# Reading the interface of a minibinder for phosphoserine phosphatase

A tryptophan on one of the target's helices borders the site where the last strand of an 88-residue minibinder pairs with two target strands. The target is phosphoserine phosphatase from Nitrososphaerota. All structures and binding outcomes here are computed predictions, and none comes from an experiment.

Target sequence: MDYDTCIQVANSLPIMTGAKEACRVLKNAGWKIMAVSGGFTIITDRLKKELCIDFVYSNELIFKDGKLDDVIVNVDADKSKSAIIKINEWNEKKEDITVIVDGANDVKLFDITGFGIAFRAQDLVKDLATMTLDEKDLSKIIGLINTHYNIKLELQASV

Starting binder: QSIAETIFFYLKFQGFTKEEFKELLEVLKKNGLSEEDIEELSKLFKKNEDEIEEEDEDEDEDETEDKKALRGLRKFLPGDNIIFLFIR

Predicted complex (target, then binder):
């Protein structure tokens, strides 16, 4: 598959409902946004742009003459090892960090963050998280964040 | 990892149902995903469901909540969830 086809396919993938709204509200309030993915930059670069993410850890596809040539592995299987590097570089405190986790593989992220949200997750992940969100709408994290930090971020209805 | 595997794990994180996945395959095909990649995606979805169903069809009479939770966790086995961190 060539580079242009990879980009067309990546652009056709849906973005989680409410993700743009949540990210816009948080960015406008001065929050930083990080994403960590074992997937590839061809997908995550679109997400970084669309969601205004400040930094993304993801694995990289290398193209030569428009054809896939190599893969650079940047993300540890334990995503907390990758995330902690950037957290320390940004000099951020654990209590200021909210993390969204759905899979049991990523529960170690709760150990390095201050507010864990189990997003459409299994009961085991919910037992370890601070809060649960079962709705298929990521904008609902804003209410949970407001309650946790005792702040009043507002979603703006867009028509 | 192939492009099909990357797409599969992305969709798994989004919580797509089998029906939603089938609808999305037509969009992906229109946007240039090869027939080979479409077939690989379909196999990945079938393999994931078959592995879960095989474990559920175990004739073991022990149907504890812990066993159900473990089967659910296997849907999130290593590969490729995207994790968001929001820093105040």
């Amino acid at each position: 598959m060539d580079y242009d086809t990879c980009i067309q396919v990546a652009n056709s993938l849906p973005i989680m409902t409410g993700a743009k709204e949540a990210c816009r509200v948080l960015k406008n309030a001065g929050w930083k946004i990080m994403a960590v993915s074992g997937g590839f930059t061809i997908i995550t670069d679109r997400l970084k742009k669309e969601l205004c993410i400040d930094f993304v850890y993801s694995n990289e596809l290398i193209f030569k003459d428009g054809k896939l040539d190599d893969v650079i592995v940047n993300v540890d299987a334990d995503k907390s090892k990758s995330a902690i590097i950037k957290i320390n570089e940004w000099n951020e405190k654990k209590e200021d960090i909210t993390v969204i986790v759905d899979g049991a593989n990523d529960v170690k992220l709760f150990d390095i963050t201050g507010f864990g949200i189990a997003f459409r997750a299994q009961d085991l992940v919910k037992d370890l998280a601070t809060m649960t969100l079962d709705e298929k709408d990521l904008s609902k994290i804003i209410g949970l964040i407001n309650t946790h930090y005792n702040i009043k971020l507002e979603l703006q209805a867009s028509v | 990892q192939s492009i099909a595997e990357t797409i599969f794990f992305y969709l798994k994180f989004q919580g797509f149902t089998k029906e939603e996945f089938k609808e999305l395959l037509e969009v992906l095909k229109k946007n240039g995903l090869s027939e080979e990649d479409i077939e690989e995606l379909s196999k990945l979805f079938k393999k994931n469901e078959d592995e879960i169903e095989e474990e559920d069809e175990d004739e073991d009479e022990d149907e504890t909540e812990d066993k159900k939770a473990l089967r659910g966790l296997r849907k999130f086995l290593p590969g490729d969830n995207i994790i968001f961190l929001f820093i105040r």

Each round makes substitutions in the incumbent, the best binder so far, and they carry forward only if the variant replaces it.

## The second helix and the loops

Binder Gly32 grazes target Thr5 and Val9, while binder Ile83 shares a backbone hydrogen bond with target Val36 and rests against target Lys79, Asp106 and Leu109. What happens with isoleucine in place of Gly32 and tryptophan in place of Ile83?

Result: The modelled interaction gets weaker. No reliable pose emerges, so contacts cannot tell us why.

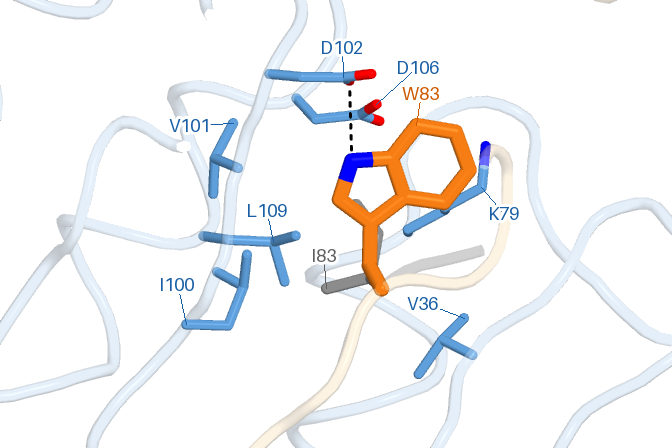
Tryptophan in place of Ile83 near target Val36, Lys79 and Asp106, with the old side chain gray, the new one orange and target residues blue. Throughout, dashed lines are the polar contacts of just the one model drawn; some don't hold up in repeat predictions, and the text doesn't count them.

What about phenylalanine in place of both Val27, which brushes target Ser12, and Leu28, which brushes target Val9, Ser12 and Leu13?

Result: This pair strengthens the modelled interaction and is kept. Neither ring finds a steady target partner, and the binder shifts, its Tyr10 leaving target Leu13 and Pro14. The benefit may be indirect.

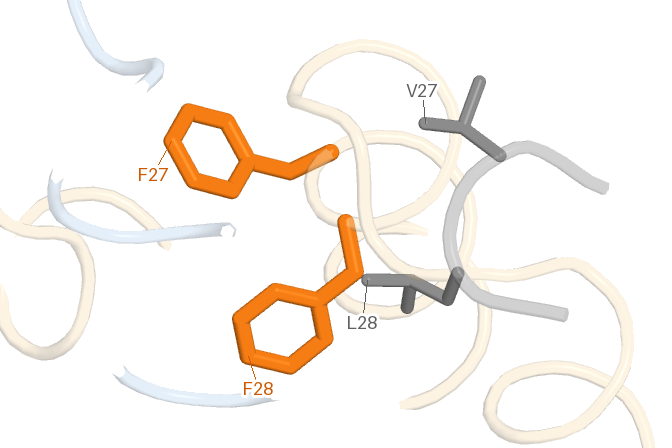
Phenylalanine in place of Val27 and Leu28, with the old binder laid onto the new pose.

## The first helix and the strand

Binder Ile3 now has no lasting target contact, while binder Ile83 retains its partners. How does the design fare with leucine in place of Ile3 and proline in place of Ile83?

Result: The modelled interaction weakens. Proline preserves the old contacts, and leucine just reaches target Leu68. The pose moves, but no single contact explains the loss.

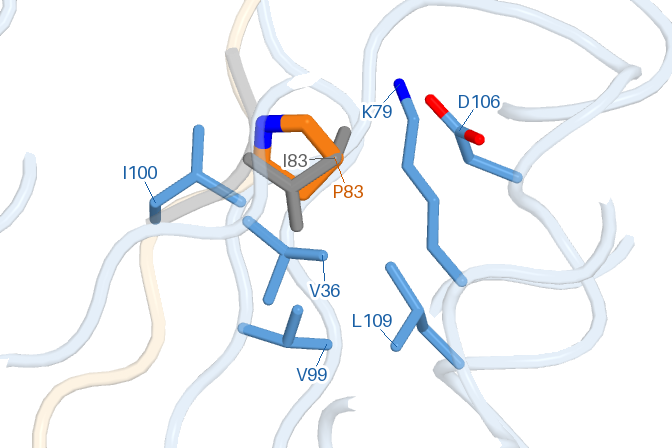
Proline in place of Ile83, near target Val36, Lys79 and Leu109.

Binder Pro78 lies against target Leu13 and Ile43; binder Leu85 against target Met34, Ala83, Ile97 and Val99; and binder Ile87 against target Lys32, Met34, Trp90, Glu92 and Ile97. What follows from alanine in place of Pro78 and Ile87, isoleucine in place of Leu85, and phenylalanine in place of Ile83, beside target Lys79?

Result: A weaker modelled interaction leaves the incumbent standing. Phenylalanine adds packing in a shifted pose, but binder Ile85 loses target Ala83 and Ile97, and binder Ala87 packs only against target Trp90 and Glu92. Thinner packing along the strand may be the cost.

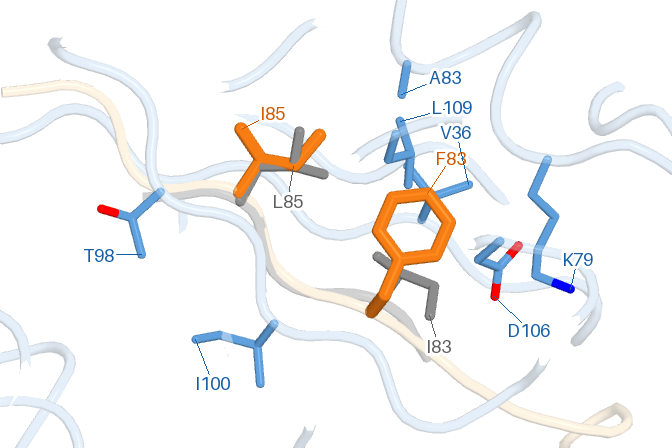
Phenylalanine in place of Ile83 and isoleucine in place of Leu85, near target Val36, Lys79 and Ala83.

Binder Thr6 only skims target Val71, and the other positions in this round retain the contacts just described. What comes of lysine in place of Thr6, leucine in place of Ile3, alanine in place of Pro78 and phenylalanine in place of Ile87?

Result: The modelled interaction gets stronger, and all four carry forward. The pose shifts, leucine lies along target Leu68 to Asp70, and lysine forms a salt bridge with that aspartate. Alanine makes only light contact, while phenylalanine keeps the old partners and adds the target's own Ile87. Charge pairing and fuller packing may both contribute.

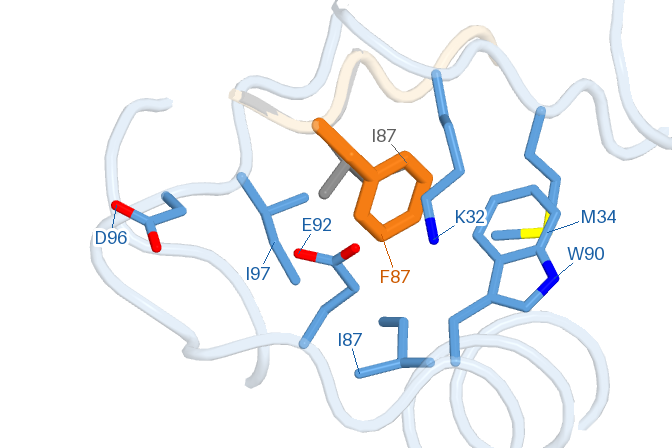
Phenylalanine in place of binder Ile87, among target Met34, Ile87 and Trp90.

## The fourth helix and the loop beyond it

Binder Arg74 leans on target Val9 and Leu13. What does glutamine in place of Arg74 do?

Result: The modelled interaction is essentially unchanged, so arginine stays. Glutamine touches the same two nonpolar residues, suggesting that the positive charge is dispensable.

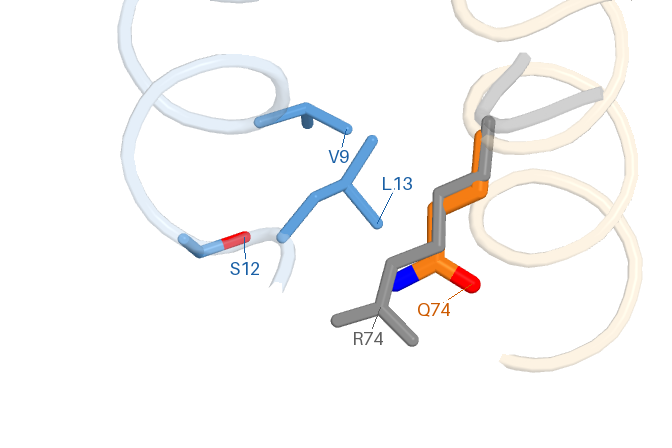
Glutamine in place of Arg74, beside target Val9, Ser12 and Leu13.

Binder Lys6 pairs with target Asp70, binder Gln14 hydrogen-bonds to the backbone of target Gly38, and binder Gly79 grazes target Gly38 and Gly39. What should we expect from leucine in place of Lys6, aspartate in place of Gln14, glutamine in place of Gly79 and tyrosine in place of Arg74?

Result: Here the modelled interaction gets far weaker. Glutamine gains packing on target Gly38 to Phe40, but tyrosine holds only target Leu13, and the salt bridge and position 14's hydrogen bond disappear. Losing those polar links is a plausible cause, though neither is tested alone.

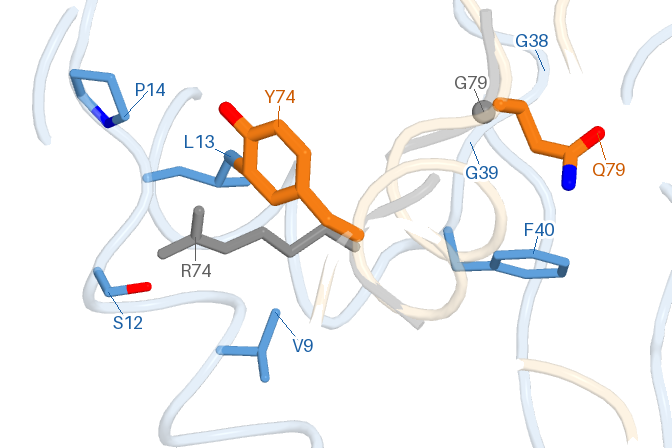
Tyrosine in place of Arg74 and glutamine in place of Gly79, near target Leu13, Gly38 and Phe40.

Binder Ile82 sits on target Ala35 and Ser37, binder Leu33 brushes target Met1, and binder Asn48 has no steady target partner. Where do we land with phenylalanine in place of Ile82, methionine in place of Leu33 and Asn48, and glutamine in place of Arg74?

Result: Together they weaken the modelled interaction. The ring adds target Thr44, Leu47 and Ile53, the methionines gain nothing, and glutamine keeps only target Leu13. Binder Gly32 loses its backbone bond to target Met1, which may offset the added packing.

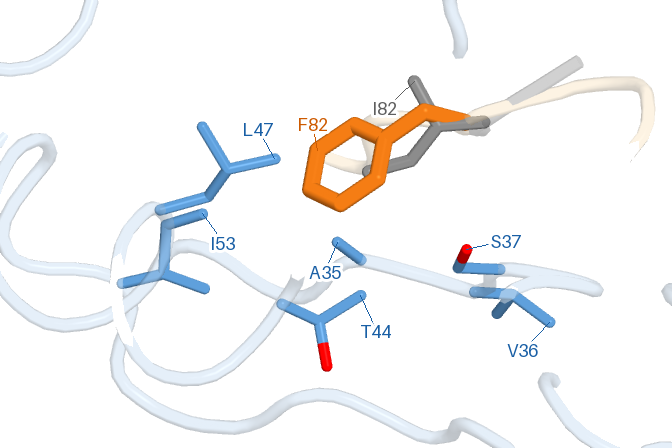
Phenylalanine in place of Ile82, among target Ala35, Thr44, Leu47 and Ile53.

## Along the strand and its approach

Binder Phe86 nestles among target Leu26, Trp31, Ile33, Thr98, Ile100 and Ile141, and binder Arg88 meets target Trp31, Asp96 and Tyr149. What happens with tryptophan in place of Phe86, tyrosine in place of Arg88, isoleucine in place of Leu85 and glutamate in place of the salt-bridging Lys6?

Result: The modelled interaction comes out weaker. Tryptophan adds target Leu138 and tyrosine adds target Ile151, but isoleucine again loses target Ala83 and Ile97. Glutamate touches target Val71 and cannot pair with the like-charged target Asp70. These losses may outweigh the gains.

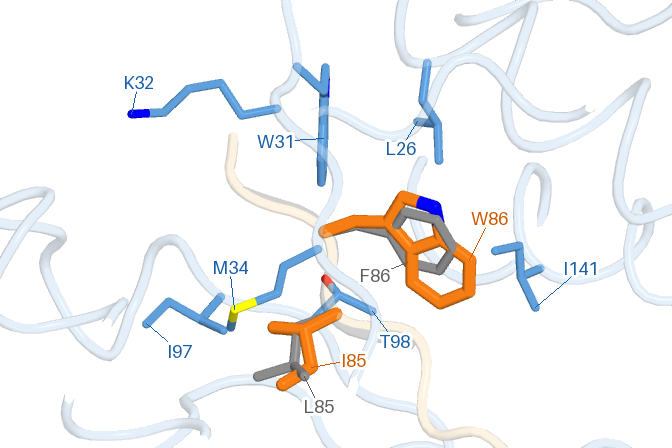
Tryptophan in place of Phe86 and isoleucine in place of Leu85, near target Trp31, Met34 and Ile97.

Binder Leu85 still contacts target Met34, Ala83, Ile97 and Val99. What does phenylalanine in place of Leu85 do alone?

Result: The modelled interaction holds about level, and leucine remains. The ring trades target Ile97 for target Val36, Leu109 and Thr113, so this pocket appears to accept extra bulk without rewarding it.

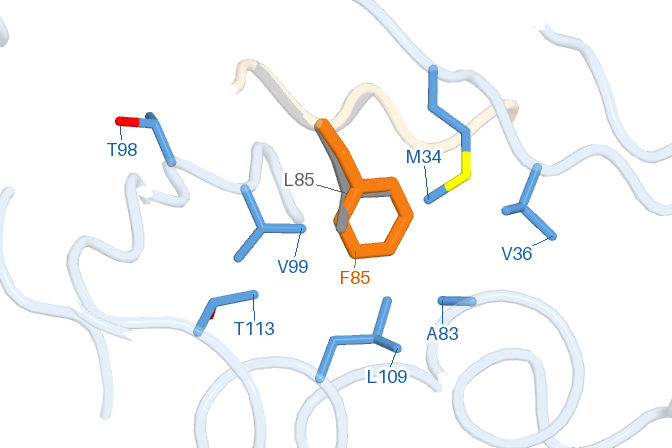
Phenylalanine in place of Leu85, among target Met34, Val36, Leu109 and Thr113.

Binder Asn81 rests on target Asp102, binder Phe13 has no consistent target contact, and binder Arg74 still meets target Val9 and Leu13. What about serine in place of Asn81, asparagine in place of Phe13 and glutamine in place of Arg74?

Result: A stronger modelled interaction makes this the incumbent. Serine hydrogen-bonds to target Lys79 and Asp106 and pairs backbones with target Gly38, while asparagine reaches target Ala77. Glutamine, left on target Leu13, is neutral alone, so the other two are likelier contributors.

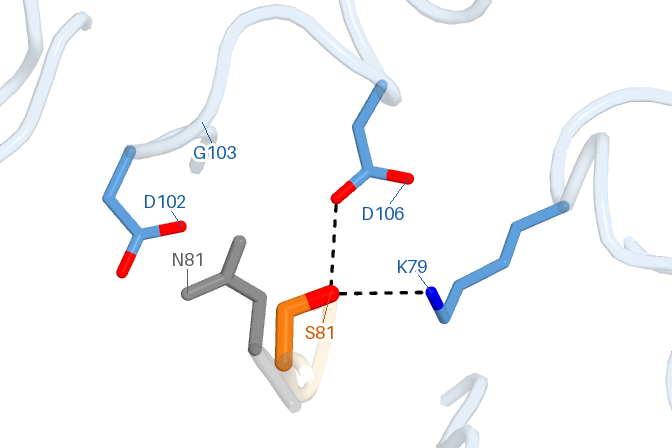
Serine in place of Asn81, near target Lys79, Asp102 and Asp106.

Binder Phe27 and Phe28 now both contact target Met1, the former also reaching target Thr5. How do we fare with methionine in place of Phe27, leucine in place of Phe28 and methionine in place of Ile83, still beside target Lys79?

Result: Little changes in the modelled interaction, and the incumbent stays. Binder Met83 adds target Val101 and binder Leu28 holds target Met1, but position 27 loosens and binder Ser81 loses its bond to target Lys79. Gains and losses may cancel.

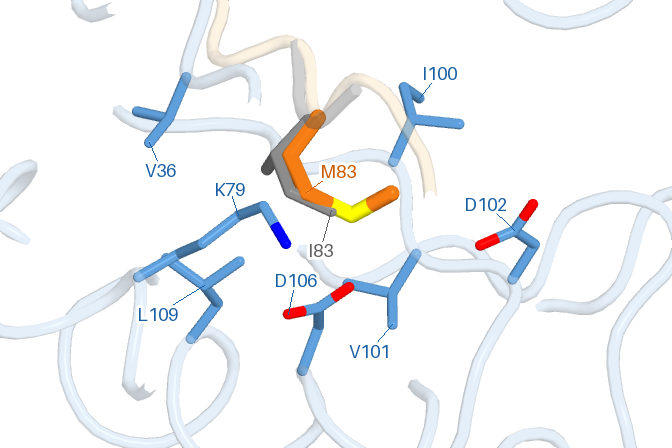
Methionine in place of Ile83, near target Lys79, Val101 and Leu109.

Binder Phe84 fits against target Ala35, Leu51 and Ile100, binder Phe87 lies by target Trp90, and binder Phe28 and Leu33 sit near target Met1. What follows from lysine in place of Phe84, tyrosine in place of Phe87, and methionine in place of Phe28 and Leu33?

Result: The modelled interaction gets weaker. The methionines keep the old contacts, but lysine forms a salt bridge with target Asp106 and a backbone bond with target Met34, while tyrosine moves to target Trp31 and Asp96. The strand seems to slip by one residue, perhaps to keep a charge out of a nonpolar pocket.

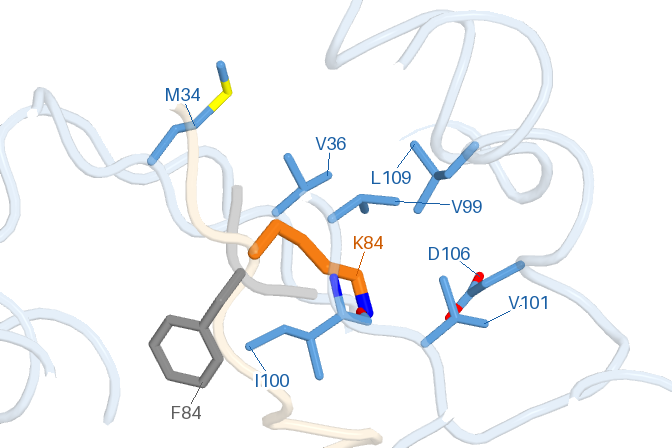
Lysine in place of Phe84, near target Met34, Val99 and Asp106.

## The helical faces

Binder Leu73 touches target Val9, binder Leu33 skims target Met1 and Leu68, binder Phe9 lacks a steady target partner, and binder Ile83 keeps its usual neighbours. What comes of phenylalanine in place of Leu73, methionine in place of Leu33, isoleucine in place of Phe9 and proline in place of Ile83?

Result: The modelled interaction grows stronger, and all four are kept. Phenylalanine spans target Met1, Cys6 and Val9, methionine settles on target Met1, and proline adds packing against target Val36. Isoleucine finds no lasting contact. Better coverage of the target's amino terminus may help, but proline also appears in a losing round, so its role is uncertain.

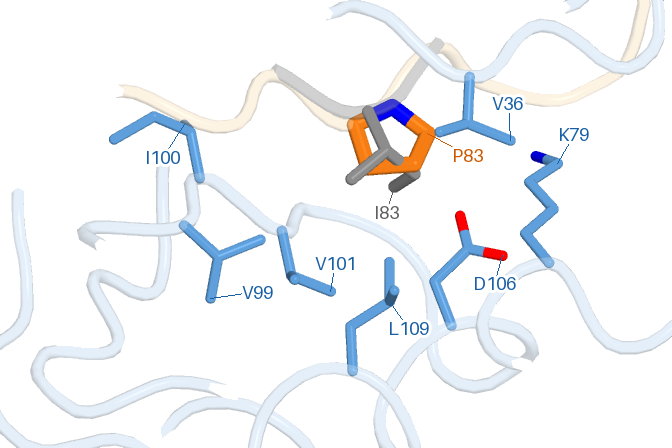
Proline in place of Ile83, beside target Val36, Lys79 and Asp106.

Binder Tyr10 hydrogen-bonds to the backbone of target Gly38 and lies against target Phe40. What does valine in place of Tyr10 do?

Result: Valine strengthens the modelled interaction and is kept. It gives up the hydrogen bond but contacts target Phe40 and Val73. Binder Ile9 now reaches target Val73 too, and binder Asn13 bonds to the backbone of target Val75. The smaller side chain probably lets the helix settle closer.

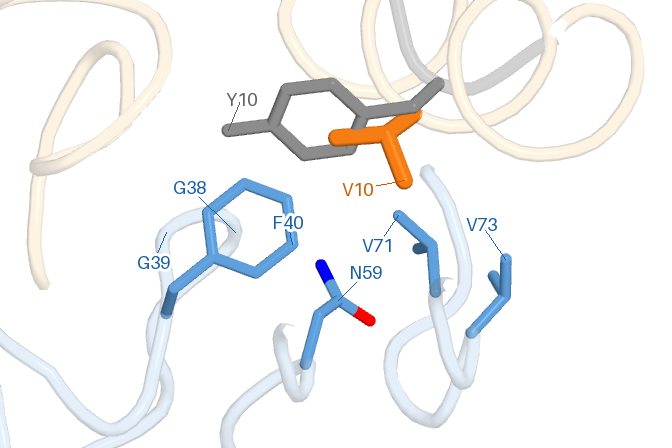
Valine in place of Tyr10, near target Gly38, Phe40 and Val73.

## The whole interface

This last incumbent is the overall best, with a confidently predicted interface and a far stronger modelled interaction than the starting binder.

Final binder: QSLAEKIFIVLKNQGFTKEEFKELLEFFKKNGMSEEDIEELSKLFKKNEDEIEEEDEDEDEDETEDKKALRGFQKFLAGDSIPFLFFR

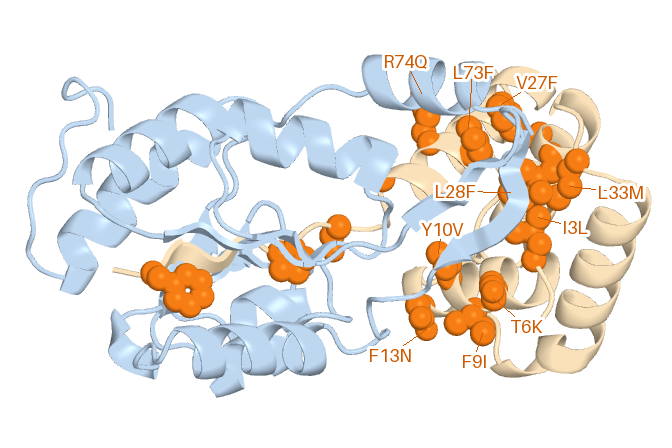
The final complex, with the target pale blue, the binder pale orange and side chains that differ from the start as orange spheres.

The predictions favor a binder strand whose backbone pairs with target Lys32 to Val36 on one side and target Asp96 to Ile100 on the other. Its side chains are large and nonpolar: phenylalanine at 84 and 86, leucine or phenylalanine at 85, and phenylalanine at 87 against target Trp90. Just before it, a small hydrogen-bonding residue at binder position 81 suits target Lys79, Asp102 and Asp106.

On the binder's first helix, they favor lysine at 6 facing target Asp70, glutamine at 14 facing target Gly38, and compact valine at 10, the only gain traced to a single substitution. Nonpolar residues at binder positions 27, 28, 33 and 73 cover target Met1.

The predictions disfavor combinations that put a charge at binder position 84, isoleucine at 85 or alanine at 87, or that remove the polar links at 6 and 14. Extra contacts from a larger ring do not by themselves promise stronger predicted binding.